The target was a protein-glutamate methylesterase from Hyphomicrobiales, possibly a single domain of it.

Target sequence: MIGSSTGGPQALNEVIAQLGRVIDQVPVLITQHMPPTFTTILAEHLSRASGRTVREAQDGEPVVAGRVYVAPGAIHMQVARRDGNPVIVLRDGPLVNFCKPAVDPLLSTAAQVWGGATLCVILTGMGSDGAKGAAELVAAGGSVIAQDEASSVVWGMPGAVAQAGLCSAILPLGQIAQKVTRIFSGERS

Starting minibinder: SVAEFVIESGSEEAYALFLRFMAAHMLREGATREEVRAYFEANSRSRNARFRRATRRVLEELR

All structures and binding effects described here were computed with a model, and none was measured.

The first trial, F18Y/H25F/F51Y, came out ahead of the starting design in the prediction and became the incumbent. The binder's Tyr18 kept the old phenylalanine's contacts with the target's Ser5 and Thr6, reached Met34, and hydrogen-bonded to Ser5 and the His33 backbone. In the same helix, Phe25 gave up a hydrogen bond to the target's Lys100 backbone but lay against Pro35 and Pro36, good partners for a nonpolar ring. The binder's Tyr51 stayed beside the target's Val153 and Val154 while losing Met126. The gain could not be assigned to one change.

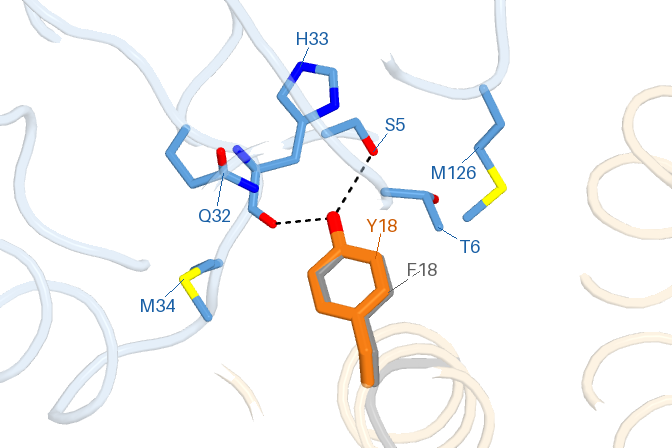
F18Y near the target's Ser5, Thr6, His33 and Met34, with the old side chain gray, the new one orange and target residues blue. In every panel, a dashed line is a polar contact in that particular model; only those that persist from model to model count as bonds in the text.

L19I/Y39W/Y51R brought a large predicted loss, and the model could not place the binder reliably. All the replaced residues had touched the target, with Tyr39, in the third helix, resting against its Phe98, Met126 and Gly127. A bulkier ring there, or a charge beside the target's valines, may have been hard to accommodate.

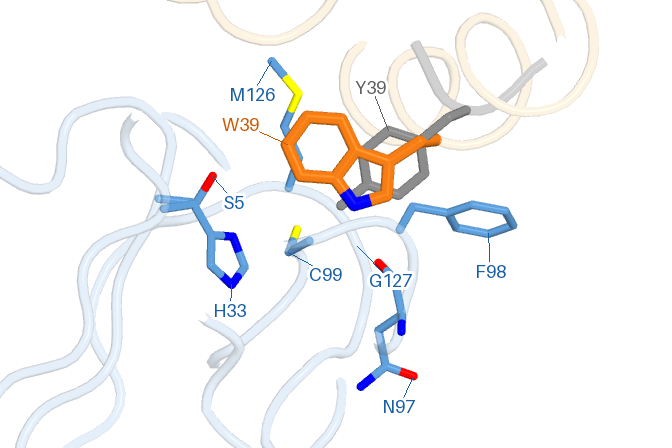
Y39W beside the target's Phe98, Met126 and Gly127.

E4D/I7L/F40L fell far behind in the prediction. In the binder's first helix, Asp4 gained a hydrogen bond to the target's His45 while Glu8 lost one, and Leu7 occupied much the same hydrophobic patch as isoleucine had. The binder's positions 40 and 19 both lost touch with the target's Met126. Thinner cover of that methionine may have mattered, although the contacts hardly explained so large a drop.

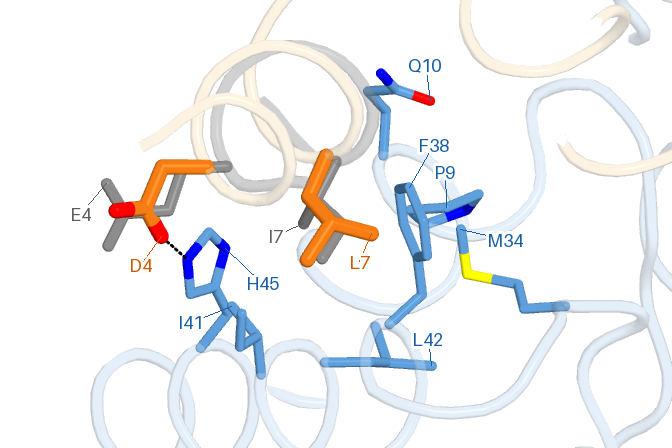
I7L and E4D with the target's Pro9, Ile41, Leu42 and His45.

For A3R/L19F/R47E/Y51H, the predicted loss was large. The binder's Arg3 added a hydrogen bond to the target's Thr37, and Phe19 still met Met126, but His51 no longer reached Thr6. The binder's loop residue Arg47 had formed a salt bridge with the target's Glu149, so glutamate there put like charges together, a plausible part of the cost.

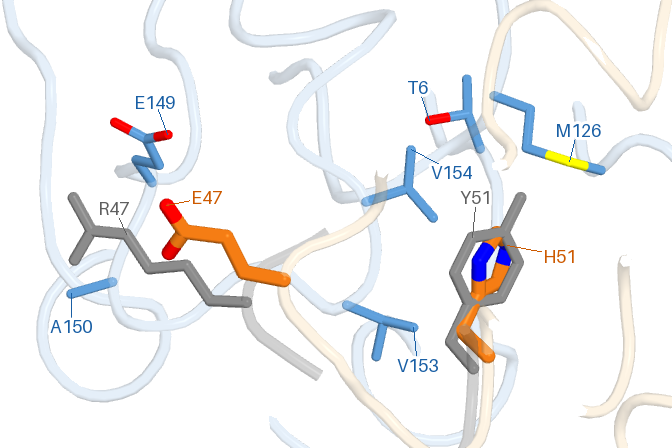
Y51H and R47E near the target's Thr6, Glu149, Val153 and Val154.

Y15L/A31K produced a predicted gain and was carried forward. The binder's Leu15 preserved the contact with the target's Val153 using a smaller, wholly nonpolar side chain. Lys31, in a loop where alanine had made no lasting contact, reached the target's Leu95 and Phe98, presumably through its hydrocarbon stem. The binder's Tyr51 also regained the target's Met126, while Tyr39 lost its hydrogen bond to that residue's backbone.

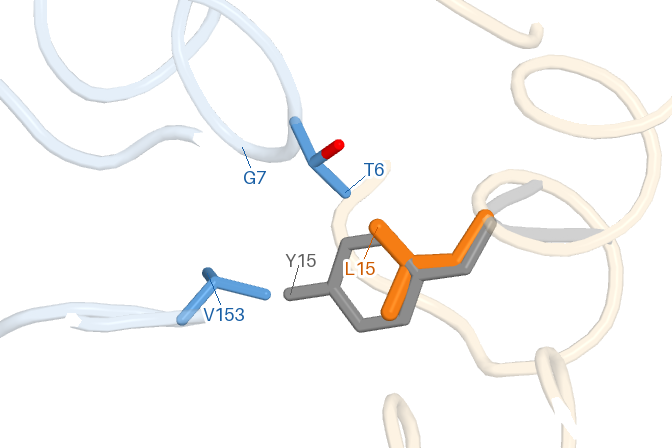
Y15L beside the target's Thr6, Gly7 and Val153.

With E4D/F25L/Y39R, the design came out far behind in the prediction and had no dependable binding arrangement. Aromatic rings were removed from the binder's position 25, by the target's Ala74 and Lys100, and from position 39, by its Phe98 and Met126. Losing these broad surfaces may have undermined the fit.

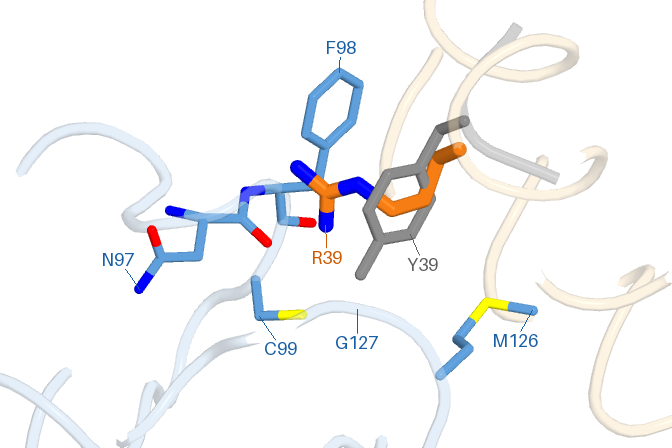
Y39R, superimposed on the incumbent's pose, near the target's Phe98, Met126 and Gly127.

S1A/M26Q gave a large predicted loss. The binder's terminal serine had only grazed the target. In the second helix, Gln26 kept methionine's contact with the target's Phe98 and added a hydrogen bond to its backbone, but the binder's Leu19 and Tyr51 slipped off Met126. Methionine's flexible, nonpolar chain may have suited this site better than an amide.

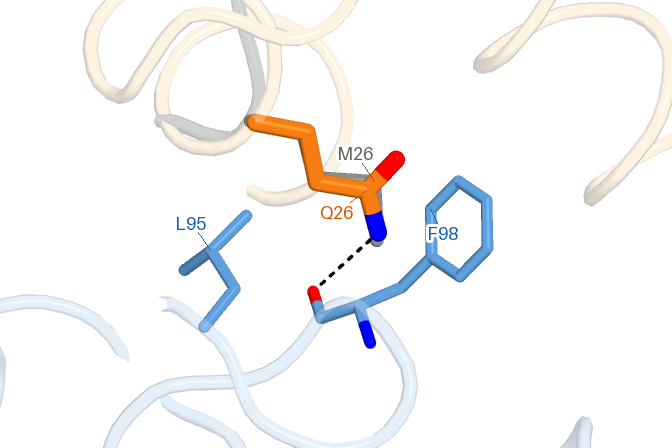
M26Q next to the target's Leu95 and Phe98.

I7M/L19Y/N43Y/S46L finished far behind in the prediction, with the binder's placement uncertain. The binder's Asn43 and Ser46 had hydrogen-bonded to the target's backbone at Gly127 and Val153, respectively. Larger side chains may have disrupted that close approach, though Ile7 and Leu19 had been at the interface too.

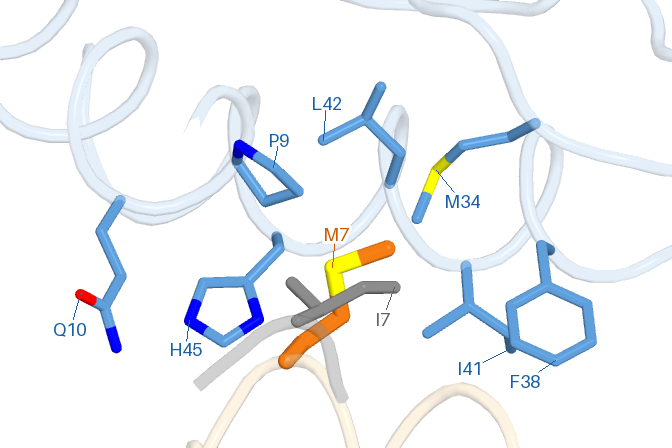
I7M among the target's Pro9, Met34, Ile41, Leu42 and His45.

A large predicted loss followed V6I/G10F/M22L/Y39F, which also left the pose unresolved. The binder's Val6 had touched the target's Phe38, Met22 its His33, and Tyr39 its Phe98 and Met126. The binder's Gly10 sat in a loop near the target's Gln10, and phenylalanine may have restricted the turn, but no cause was isolated.

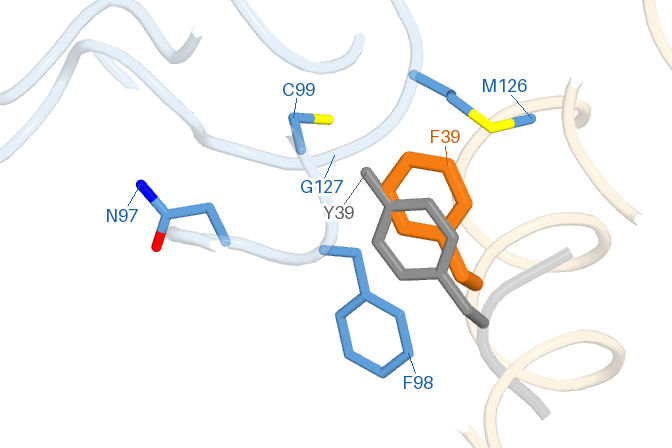
Y39F, overlaid on the incumbent's pose, beside the target's Phe98, Met126 and Gly127.

Y18F/R45Y/S46T came out behind by a wide margin in the prediction. The binder's Thr46 retained the hydrogen bond to the target's Val153 backbone, and position 45 was peripheral before and after. Phe18, lacking the hydroxyl, lost the hydrogen bonds to the target's Ser5, Gln32 and His33, along with the Met34 contact. Together with the first trial, this suggested that the hydroxyl was valuable.

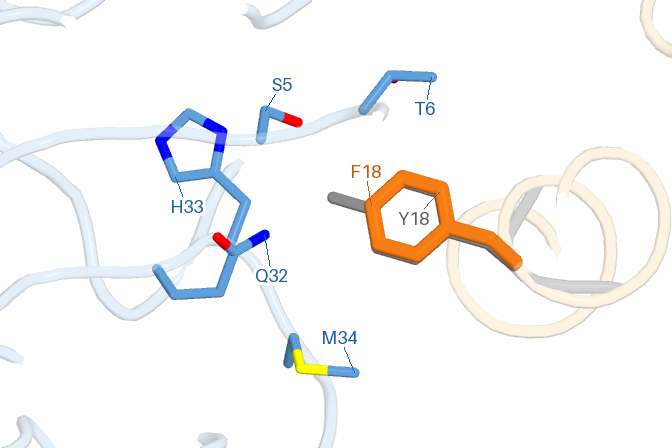
Y18F with the target's Ser5, Thr6, Gln32, His33 and Met34.

S9T/N43V/S46I led to a large predicted loss. The binder's Thr9 kept its backbone hydrogen bond to the target's Gln10. Val43 still touched the target's Met126 but could not bond to the Gly127 backbone, and Ile46 merely brushed Val153 where serine had bonded. Nonpolar replacements probably left these target backbone groups without partners.

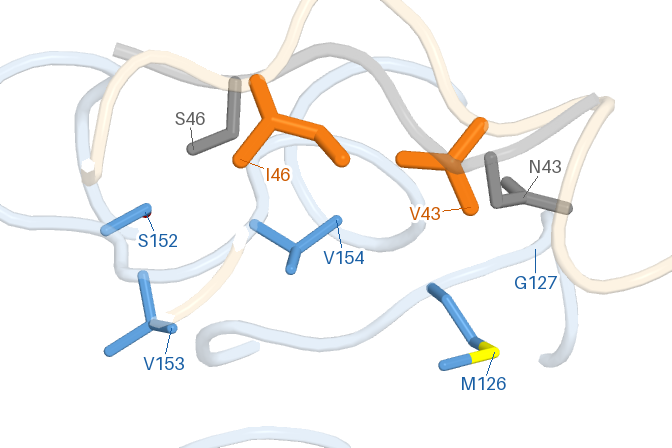
N43V and S46I near the target's Met126, Gly127 and Val153.

E29D/R47E came out behind in the prediction. The binder's shorter Asp29 maintained both the salt bridge to the target's Lys100 and the contact with Leu95. Glu47 again replaced attraction to the target's Glu149 with repulsion, making it the likelier cause.

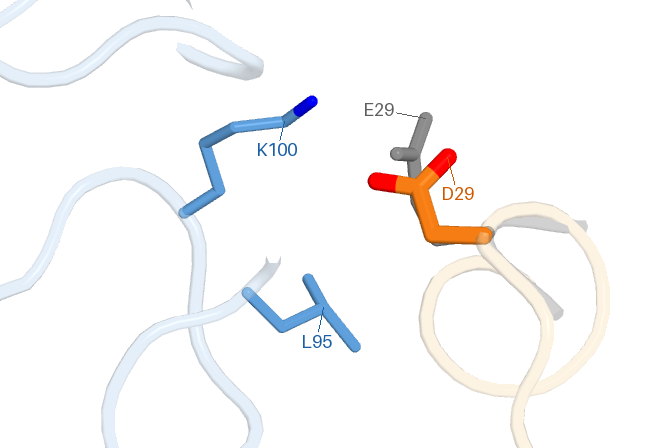
E29D beside the target's Leu95 and Lys100.

A3I/E4D/L27I/A49P yielded a predicted gain and became the incumbent. Where the binder's Ala3 had touched only the target's Phe38, isoleucine also covered Thr37 and Ile41, extending the hydrophobic face of the first helix. Asp4 hydrogen-bonded to the target's His45, and its presence here showed that it could be tolerated despite the earlier losses. The binder's Ile27 and Pro49 made no persistent target contact, so any contribution from them was presumably indirect.

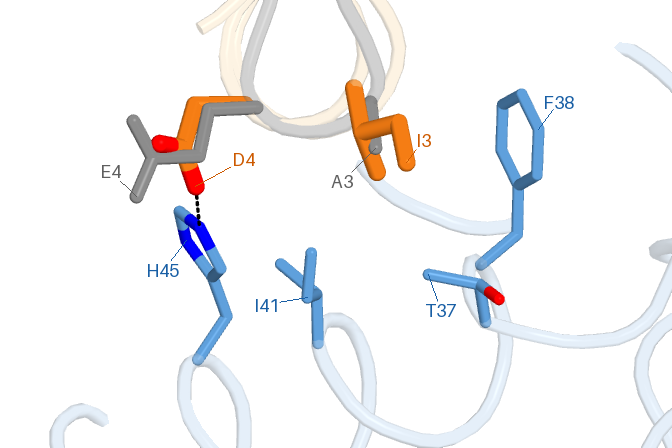
A3I and E4D against the target's Thr37, Phe38, Ile41 and His45.

The prediction put Y18S/F40Y/S46L/R47I behind. The binder's Ser18 was apparently too short to reach the target's Ser5 and His33, and Ile47 traded the Glu149 salt bridge for contacts with Met126 and Val154. Tyr40 stayed on the target's Met126, and Leu46 formed a main-chain hydrogen bond with its Trp155. The binder's Tyr51, however, lost much of its contact, and the additions evidently did not compensate.

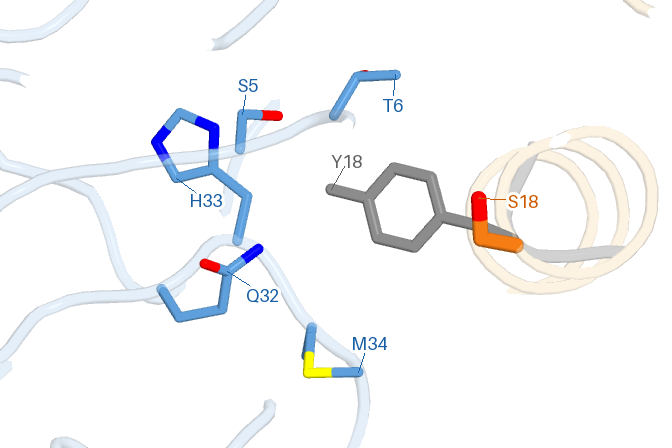
Y18S near the target's Ser5, Thr6, His33 and Met34.

Y39N/F40Y/N43L/N48D showed a large predicted loss and could not be docked with confidence. The changes removed the binder's Tyr39 ring and Asn43 amide from around the target's Met126 and Gly127, and put a charge beside its Val153. Every variant that replaced Tyr39 had lost a reliable pose, although each carried other changes.

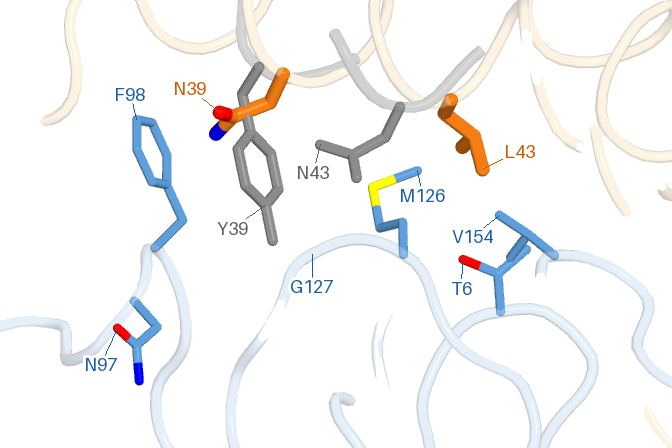
N43L and Y39N, superimposed on the incumbent's pose, near the target's Phe98, Met126 and Gly127.

I3K/E29P trailed far behind in the prediction, without a trustworthy pose. The binder's Lys3 put a charge where isoleucine had covered the target's Phe38 and Ile41. Pro29 removed the acid that had paired with the target's Lys100 and may also have distorted the binder's second helix.

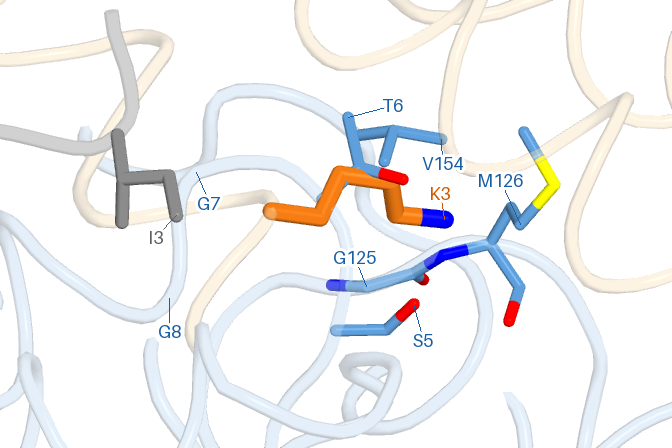
I3K, overlaid on the incumbent's pose, with the target's Ser5, Thr6, Met126 and Val154.

L15K/M26L resulted in a large predicted loss. The binder's Lys15 still touched the target's Val153, and Leu26 met Leu95 as well as Phe98. Elsewhere, the binder's Phe25, Tyr39 and Asn48 lost their contacts with the target's Lys100, Gly127 and Val153, respectively. A charge beside valine, or a branched chain in place of methionine, may have shifted the fit.

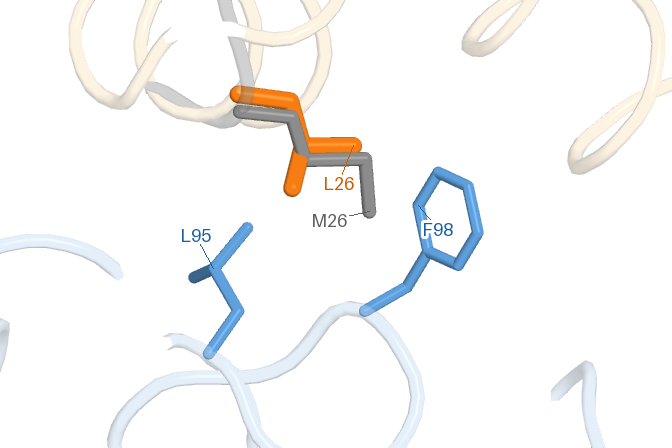
M26L against the target's Leu95 and Phe98.

I7W/E29Q came out behind in the prediction. The binder's Trp7 kept contact with the target's Pro9, Leu42 and His45 but lost Ile41 and the backbone hydrogen bond to Gln10. Its neighbor Val6 also lost its contacts, suggesting that the large ring displaced the helix. The binder's Gln29 made only a neutral hydrogen bond to the target's Lys100 in place of the salt bridge.

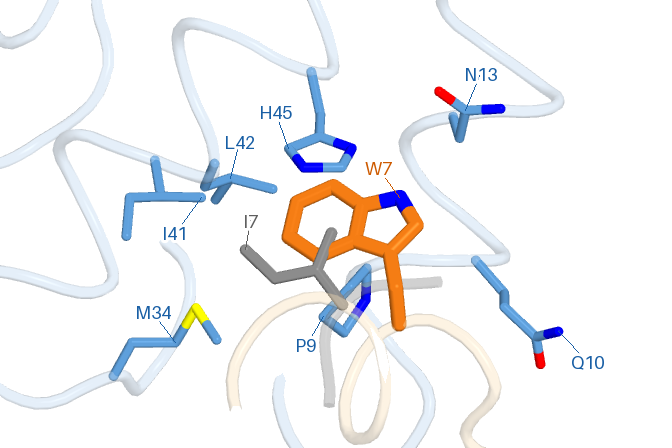
I7W among the target's Pro9, Gln10, Ile41, Leu42 and His45.

The best design overall carried F18Y/H25F/F51Y, Y15L/A31K and A3I/E4D/L27I/A49P. It came out far ahead of the start in the prediction, with a confidently modelled interface.

Final minibinder: SVIDFVIESGSEEALALYLRFMAAFMIREGKTREEVRAYFEANSRSRNPRYRRATRRVLEELR

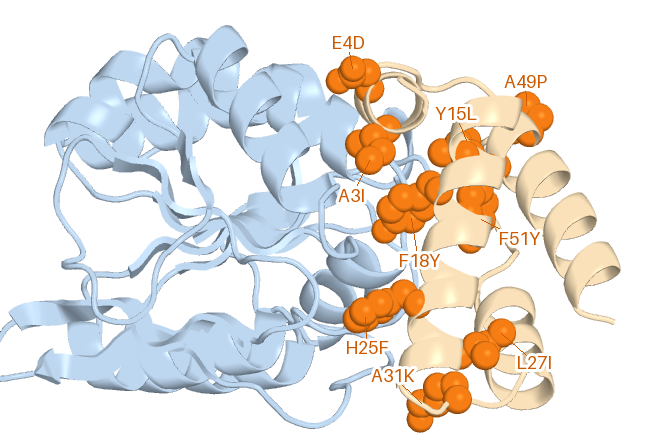
The whole final complex, with the target pale blue, the binder pale orange and side chains that differ from the start as orange spheres.

The predictions favored a binder that combined nonpolar cover with well-placed polar groups, though no change was tested alone. In the first helix, this meant isoleucines at 3 and 7 over the target's Phe38, Ile41 and Leu42, with backbone hydrogen bonds to its Gln10. In the second, it meant Leu15 against the target's Val153, Tyr18 bonded to its Ser5 and His33, Phe25 against its Pro35 and Pro36, and Met26 on its Phe98. The binder's Tyr39, Phe40 and Tyr51 gathered around the target's Met126, while the small polar Asn43 and Ser46 engaged the target's backbone. An acid at binder position 29 paired with the target's Lys100, and arginine at 47 with its Glu149.

The predictions argued against an acid at binder position 47, charges at 3 or 15, a bulky ring at 7, nonpolar residues at 43 and 46, and replacing Tyr18, Met26 or Tyr39. Even conservative swaps appeared in designs with large predicted losses, so side-chain shape seemed to matter alongside chemistry.